Nanobody mutations against a Macrococcus DUF1033 family protein

The target is a DUF1033 family protein from Macrococcus.

Target sequence: MFQIKIMRADYEGWWLFEDWQEKVVLTKTFETRAEFMAGYQKQLIDLRQQYPNEVIGKYNIHAFYKNCELEFCEECDEDVQIYHSVIPLENGDVLQDGKLCKCIN

Starting nanobody, numbered sequentially rather than by an antibody scheme: EVQLVESGGGLVQAGGSLRLSCVASGIKLERYIMAWYRQPPGNERDWVATIYHDRITYADSVKGRFTVSRDNAKNTLYLQMNSLEPEDTATYYCWDERHRIWGQGTLVTVSS

Folding the sequences together gives this model.
Amino acid sequence: MFQIKIMRADYEGWWLFEDWQEKVVLTKTFETRAEFMAGYQKQLIDLRQQYPNEVIGKYNIHAFYKNCELEFCEECDEDVQIYHSVIPLENGDVLQDGKLCKCIN
Amino acid sequence: EVQLVESGGGLVQAGGSLRLSCVASGIKLERYIMAWYRQPPGNERDWVATIYHDRITYADSVKGRFTVSRDNAKNTLYLQMNSLEPEDTATYYCWDERHRIWGQGTLVTVSS
Repeated sequence: MFQIKIMRADYEGWWLFEDWQEKVVLTKTFETRAEFMAGYQKQLIDLRQQYPNEVIGKYNIHAFYKNCELEFCEECDEDVQIYHSVIPLENGDVLQDGKLCKCIN
Repeated sequence: EVQLVESGGGLVQAGGSLRLSCVASGIKLERYIMAWYRQPPGNERDWVATIYHDRITYADSVKGRFTVSRDNAKNTLYLQMNSLEPEDTATYYCWDERHRIWGQGTLVTVSS
């Protein structure tokens, strides 16, 4: 079973802190690797149409943002950037570094 | 100006322990994503651990052996390294994600 989870947080989703699933706002599930690869690529394309900024970090995880989407962070005592990150999973485990098919890239 | 200064590196036997420090100036560490990275001789920098507020995450290779902590009064980030292995030999760096600033690094050598 493959999944794509969209995470909304005041940090890039590739840090995968222990509570990261509490920040998930959308989950998509796929039965096959082929369906997942197509769905993952489509998700990236769709987000590129919505967000002007895209960064790629640890584990080849993509995060998307727009400069005006900020929220006040009391612990930081300032407004901080909101990121939308695309987290790929296989059988409940986050797909990390080198586990995605190179053809998705 | 934001500055990060690491210290506490040295030569240690396999199985031993060290505590690294990163003293910050120009920022309050507690407000930002802070990380430890390491660069083994002749290799790229590898991520070790990250802390943001109460959240901490570790690289698989160091989980259970390394612990990150922060002393807000001293504006200092710590890396406690236990059960050290020769593969842990590297220059260790403190990283400030928001300001994209590295410290100068502190060398850890683990001998067999």

All structures and effects here come from comparing computer predictions of the complex, not from measurements.

1. What happens when the starting nanobody receives Tyr32Lys, Thr50Ile and His53Arg? Tyr32, in CDR1, grazes target Glu78. In CDR2, Thr50 rests against target Trp15 and Phe17, and His53 against target Glu75. Result: Predicted binding is much weaker. The mutant cannot be placed reliably on the target, so contacts offer no explanation. The starting sequence remains the working design.

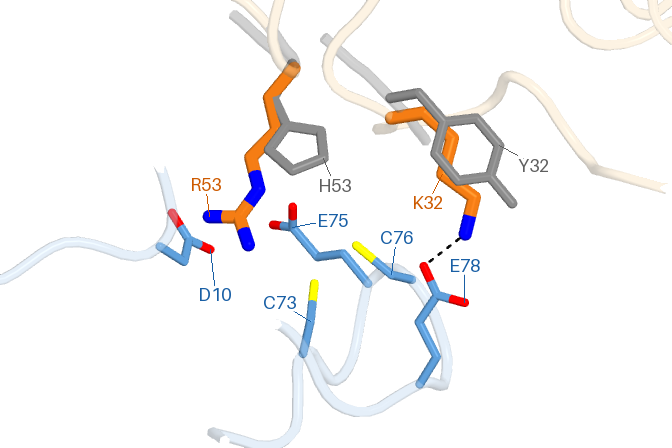
His53Arg and Tyr32Lys near target Asp10, Glu75 and Glu78, with old side chains gray, new ones orange and target residues blue. These views use one predicted model apiece and draw its polar contacts as dashes; only those that persist from model to model count as bonds in the text.

2. How do Asp54Lys, Ile56Thr and Glu97Asp affect the interface? Asp54 in CDR2 and Glu97 in CDR3 sit near like charges, target Glu75 and Glu12 respectively, while Ile56 brushes target Phe17. Result: Predicted binding is essentially unchanged, and the mutations are not kept. Lys54 removes a like-charge pairing but finds no steady partner, Thr56 stays marginal, and Asp97 still holds a negative charge beside target Glu12.

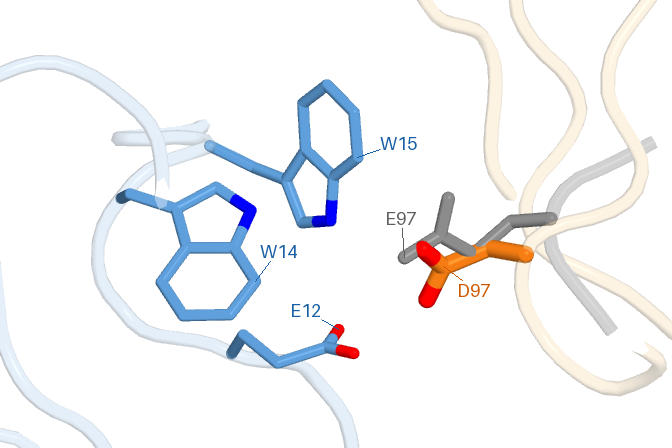
Glu97Asp with target Glu12, Trp14 and Trp15.

3. What does Thr50Ile do alone? The small, polar threonine lies against the rings of target Trp15 and Phe17. Result: The mutant is expected to be a weaker binder, so Thr50 stays. Isoleucine touches the same rings, leaving the loss unexplained by contacts. Its extra bulk may fit poorly, or the threonine hydroxyl may matter.

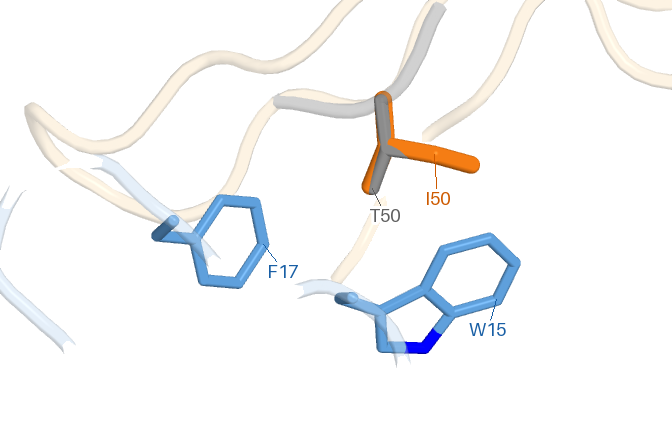
Thr50Ile with target Trp15 and Phe17.

4. Does Ile33Leu, which moves a side-chain branch in CDR1, make a difference? Ile33 leans on target Tyr11 and Trp15. Result: Predicted binding is improved, and Leu33 enters the working design. Leucine keeps the contact with target Trp15 and shows no new partner here. The contacts do not explain the gain, though its shape may suit this aromatic surface better.

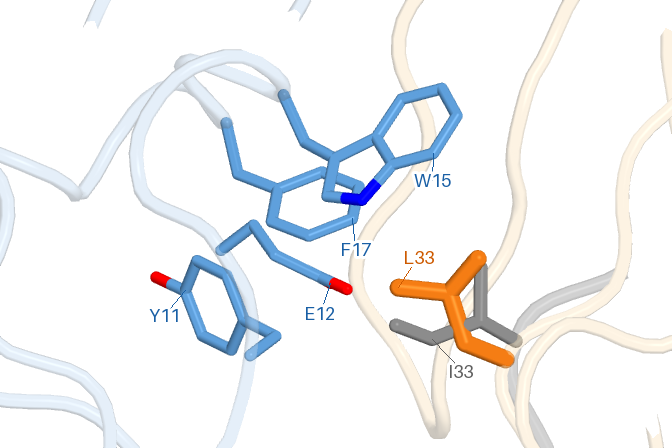
Ile33Leu among target Tyr11, Glu12, Trp15 and Phe17.

5. What follows from combining Arg31Lys, His53Arg and Glu97Asn? Arg31, in CDR1, touches target Cys76 and forms a salt bridge with target Asp77. His53 lies against target Glu75, and Glu97 near target Glu12. Result: Predicted binding is stronger, and all three mutations are carried forward. Lys31 gives up the salt bridge but hydrogen-bonds to the backbone of target Cys76. Arg53 forms salt bridges with target Asp10 and Glu75, while Asn97 hydrogen-bonds to target Glu12 and meets target Trp15. A better charge match to this acidic surface is a likely reason, though no single mutation can take the credit.

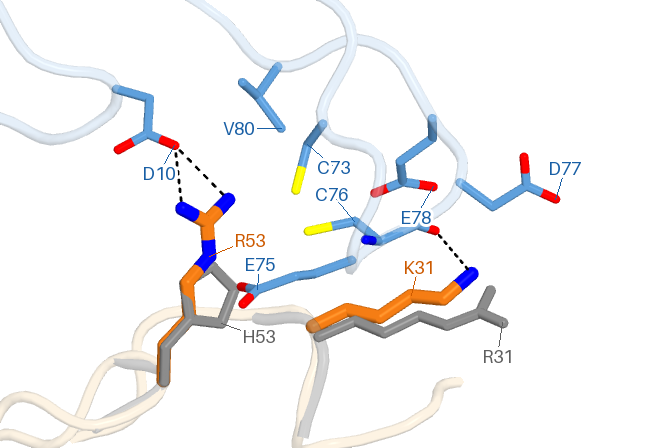
His53Arg and Arg31Lys near target Asp10, Glu75, Cys76 and Asp77.

6. How does Tyr32Arg fare beside an acidic residue? In the working design, Tyr32 hydrogen-bonds to target Glu78. Result: Predicted binding is reduced, and Tyr32 is retained. Arg32 forms a salt bridge with that glutamate, but binder Lys31 loses its hydrogen bond to the backbone of target Cys76. The new charge pair may not repay the loss of that bond and of the tyrosine ring.

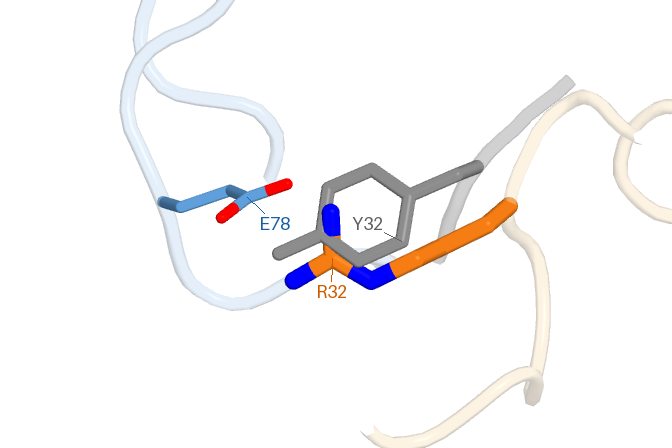
Tyr32Arg beside target Glu78.

7. What is the effect of reversing a charge with Arg53Glu? Arg53 pairs with target Asp10 and Glu75. Result: This mutant is expected to be a weaker binder and is set aside. The salt bridges disappear, and Glu53 sits close to the negative charge of target Glu75. Trading attraction for repulsion probably outweighs the contacts gained elsewhere.

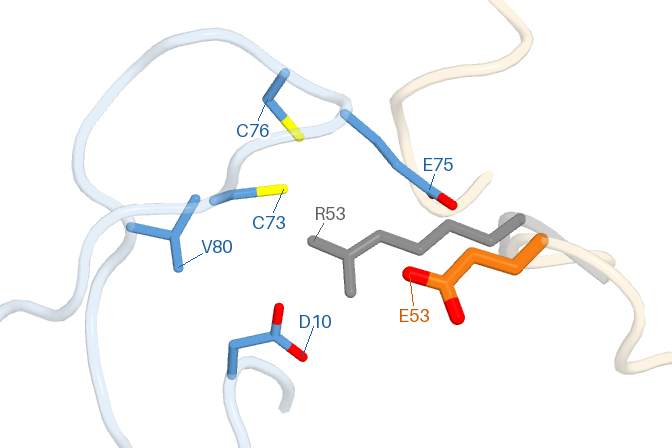
Arg53Glu near target Asp10, Cys73 and Glu75.

8. What do Tyr32Phe, Leu33Ile and Arg100Asn do together? Tyr32 hydrogen-bonds to target Glu78, Leu33 now contacts target Tyr11, Trp15 and Phe17, and Arg100 in CDR3 forms a salt bridge with target Glu12. Result: Predicted binding is weaker, so the working design stands. Phe32, lacking the hydroxyl, has no steady contact, nor does Asn100, and Ile33 misses target Phe17. Each loss may contribute, and the outcome agrees with the preference for leucine in mutant 4.

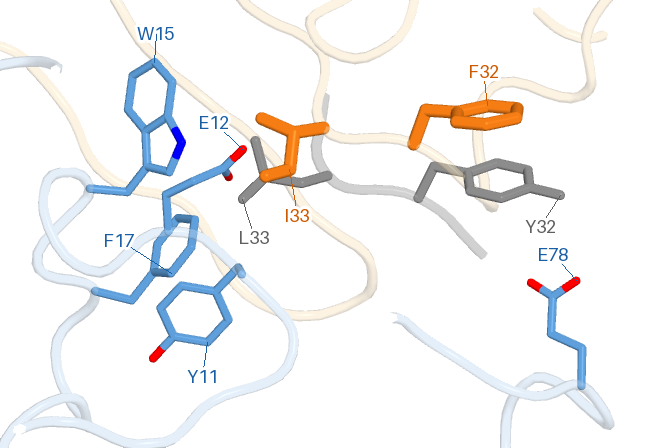
Leu33Ile and Tyr32Phe with target Tyr11, Trp15, Phe17 and Glu78.

9. How does the interface respond to Tyr52Trp, Thr57Met and Arg100Asn? In CDR2, Tyr52 hydrogen-bonds to target Asp10 and nestles against target Tyr11 and Phe17, while Thr57 also touches that phenylalanine. Arg100 pairs with target Glu12. Result: Predicted binding is reduced, and none is kept. Trp52 retains the old partners and reaches target Cys76 and Val80, and Met57 stays on target Phe17. However, the salt bridge from position 100 vanishes and binder Asn97 leaves target Trp15. These losses, or a poorer fit of the larger side chains, may outweigh the wider contact.

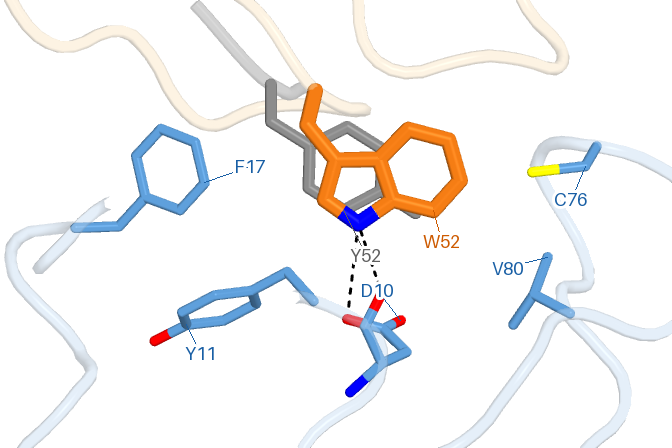
Tyr52Trp among target Asp10, Tyr11, Phe17, Cys76 and Val80.

10. What does Thr50Ile do in the present working design? Thr50 still sits against target Trp15 and Phe17. Result: The mutant is expected to be a much weaker binder and is dropped. Ile50 again keeps the same partners, so the contacts reveal no cause. A loss in both backgrounds suggests that this site prefers threonine's size or polarity.

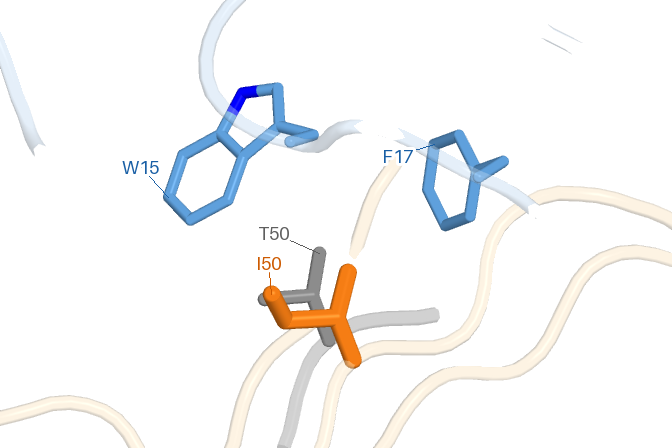
Thr50Ile against target Trp15 and Phe17.

11. How does the more hydrophobic Thr57Leu compare? Thr57 lies on target Phe17. Result: Predicted binding is weaker, and threonine stays. Leu57 touches the same ring, and the binder's framework Trp47 gains contact with target Trp15. Neither observation explains the decline, although a small, polar side chain may be easier to accommodate here.

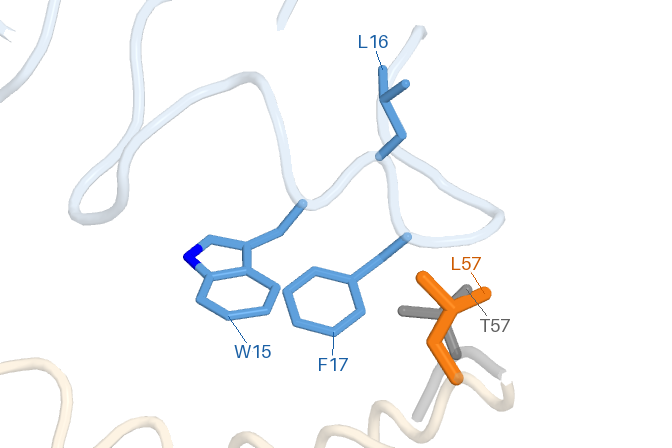
Thr57Leu near target Trp15, Leu16 and Phe17.

12. What comes of Thr50Ile with Ile56Leu and Arg100Thr? Thr50 contacts target Trp15 and Phe17, Ile56 skims the latter, and Arg100 pairs with target Glu12. Result: Predicted binding is greatly reduced, and the mutant is discarded. Ile50 and Leu56 keep the old contacts, but Thr100 loses the salt bridge and binder Asn97 parts from target Trp15. Given mutant 10, Thr50Ile could account for much of the drop.

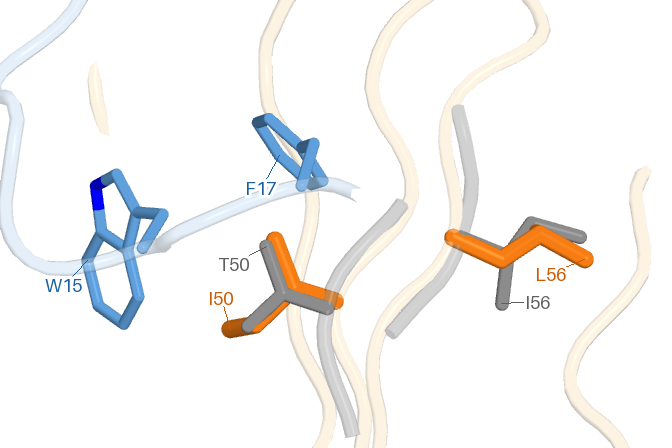
Thr50Ile and Ile56Leu with target Trp15 and Phe17.

13. What if all three loops change, through Tyr32Gln, Thr57His and Asn97Thr? Tyr32 hydrogen-bonds to target Glu78, and Thr57 touches target Phe17. Asn97 hydrogen-bonds to target Glu12 and rests on target Trp15. Result: Predicted binding is far weaker, leaving the working design as it is. His57 adds a hydrogen bond to the backbone of target Trp15 and contact with target Leu16. Gln32 and Thr97 lose the hydrogen bonds to the glutamates, and binder Leu33 leaves target Phre17, which together may cost more than the new contacts supply.

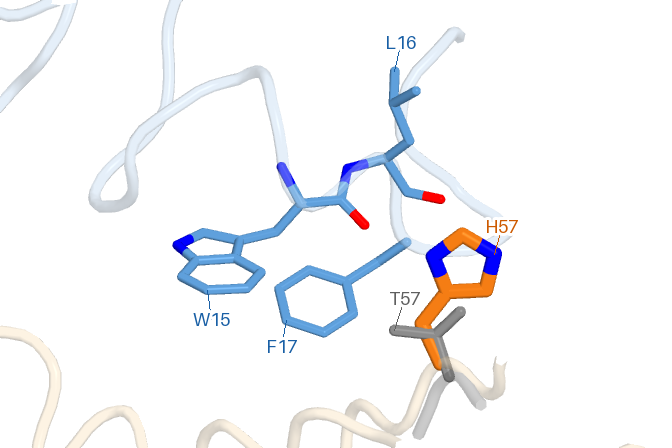
Thr57His beside target Trp15, Leu16 and Phe17.

14. What happens when Tyr52Ser removes a ring but keeps a hydroxyl? Tyr52 lies against target Asp10, Tyr11 and Phe17, hydrogen-bonding to the aspartate. Result: The mutant is expected to be a far weaker binder, so Tyr52 stays. Ser52 touches only target Phe17, and binder Lys31 loses its bond to the backbone of target Cys76. Serine is probably too short to fill the space or bring its hydroxyl to the aspartate.

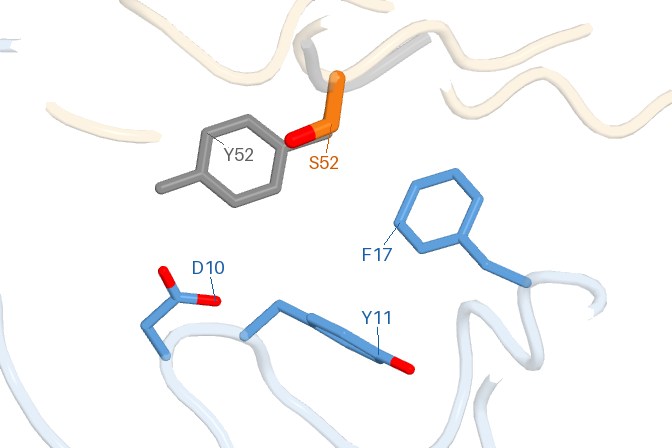
Tyr52Ser with target Asp10, Tyr11 and Phe17.

15. Does Arg55Lys in CDR2 alter the prediction? Arg55 rests on target Phe17 and Asp19, forms a salt bridge with the latter, and lies near the like charge of target Lys23. Result: Predicted binding is about unchanged, and Arg55 is retained. Lys55 reproduces these contacts, suggesting that either long, positive side chain serves. Binder Lys31 also gains a salt bridge with target Glu78.

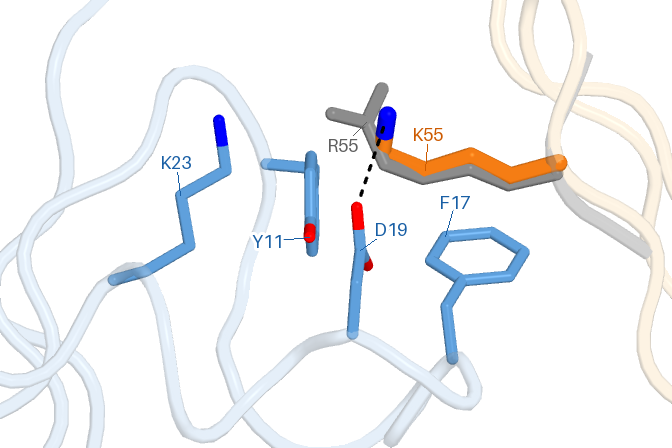
Arg55Lys near target Phe17, Asp19 and Lys23.

16. What does Glu30Tyr do in CDR1? Glu30 has no steady contact with the target. Result: Predicted binding is improved, and Tyr30 joins the working design. It only grazes target Glu75, while binder Lys31 gains a salt bridge with target Glu78. That bridge also appears in mutant 15 without a benefit, so removing a negative charge near an acidic patch may be the better explanation.

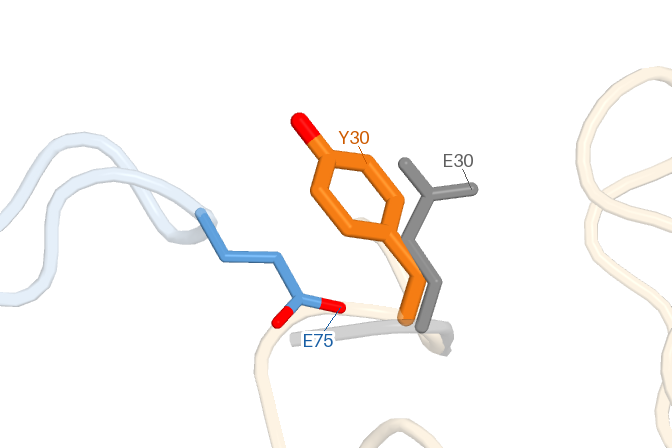
Glu30Tyr near target Glu75.

17. How do Lys31Arg, Tyr32Pro and Arg100Ala fare together? Lys31 bonds to the backbone of target Cys76 and pairs with target Glu78, which Tyr32 also touches and hydrogen-bonds to. Arg100 now has no steady partner. Result: Predicted binding is much weaker, and all three are rejected. Arg31 keeps the salt bridge but loses target Cys76, while Pro32 and Ala100 make no lasting contact. The lost CDR1 hydrogen bonds are a plausible cause, and proline may also distort the loop.

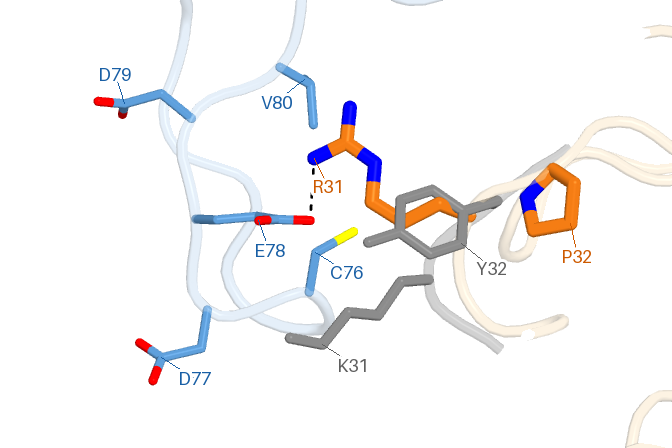
Lys31Arg and Tyr32Pro near target Cys76, Asp77 and Glu78.

18. What is the effect of a shorter side chain in Leu33Val? Leu33 contacts target Trp15 and Phe17. Result: Predicted binding is reduced, so leucine remains. Val33 reaches only the tryptophan, and neighbouring binder Tyr32 loses its hold on target Glu78. Valine and isoleucine both branch next to the backbone, which may suit this site less well than leucine's more distant branch.

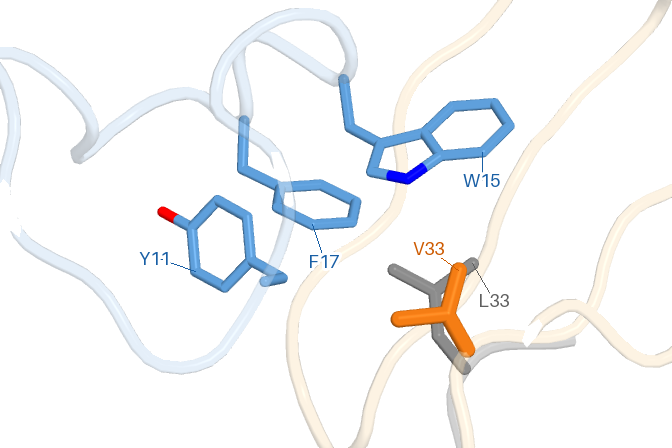
Leu33Val with target Tyr11, Trp15 and Phe17.

19. What do Leu33Lys, Tyr52Trp and Arg53Lys do in combination? Leu33 lies on target Trp15 and Phe17, Tyr52 engages target Asp10, Tyr11 and Phe17, and Arg53 pairs with that aspartate. Result: The mutant is expected to be a weaker binder and is not adopted. Lys33 trades its old partners for target Tyr11, a bond to the backbone of target Asp10 and a salt bridge with target Glu12. Trp52 extends to target Cys76 and Val80, and Lys53 keeps its position's salt bridge. The added contacts may not replace leucine's hydrophobic fit, but the three effects cannot be separated.

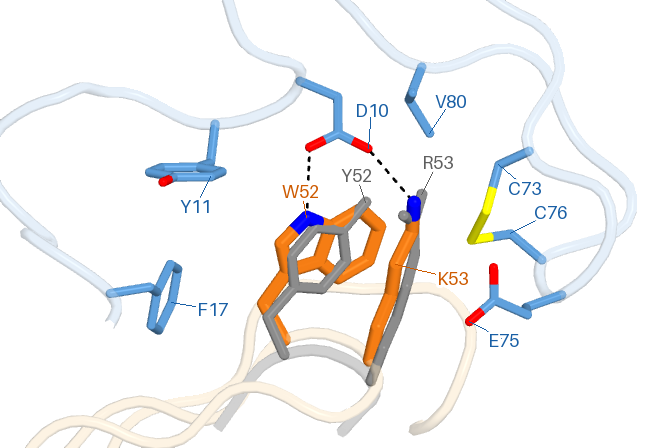
Tyr52Trp and Arg53Lys among target Asp10, Tyr11, Phe17, Glu75, Cys76 and Val80.

The best design overall is mutant 16, which carries Glu30Tyr, Arg31Lys, Ile33Leu, His53Arg and Glu97Asn. Its interface is modelled with confidence, and it is expected to be a much stronger binder than the starting nanobody.

Final sequence: EVQLVESGGGLVQAGGSLRLSCVASGIKLYKYLMAWYRQPPGNERDWVATIYRDRITYADSVKGRFTVSRDNAKNTLYLQMNSLEPEDTATYYCWDNRHRIWGQGTLVTVSS

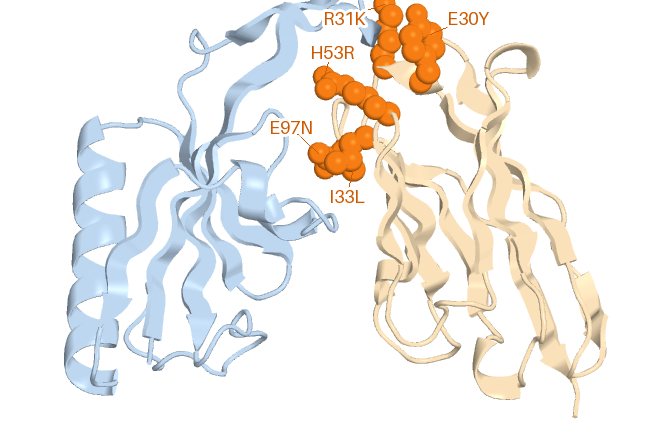
The whole final complex, with the target pale blue, the binder pale orange and side chains that differ from the start as orange spheres.

The predictions favor a binder that fits closely around target Tyr11, Trp15 and Phe17. Binder Leu33, Trp47, Thr50, Tyr52 and Thr57 cover this aromatic patch. Single mutations support leucine over isoleucine or valine at 33, tyrosine over serine at 52, and small, polar threonine over isoleucine at 50 and leucine at 57.

Around that patch, the predictions favor positive or neutral hydrogen-bonding partners for the target's acids. Binder Lys31 and Tyr32 meet target Glu78, Arg53 meets target Asp10, arginine or lysine at 55 meets target Asp19, and Asn97 meets target Glu12. The support for Lys31 and Asn97 comes only from combined mutations.

The predictions argue against glutamate at binder positions 30 and 53, replacing Tyr32, shrinking Tyr52 to serine, and isoleucine at 50, which accompanies weaker predicted binding every time it appears. An added salt bridge or a wider contact is not enough on its own, since several mutants gain one and are still expected to bind more weakly.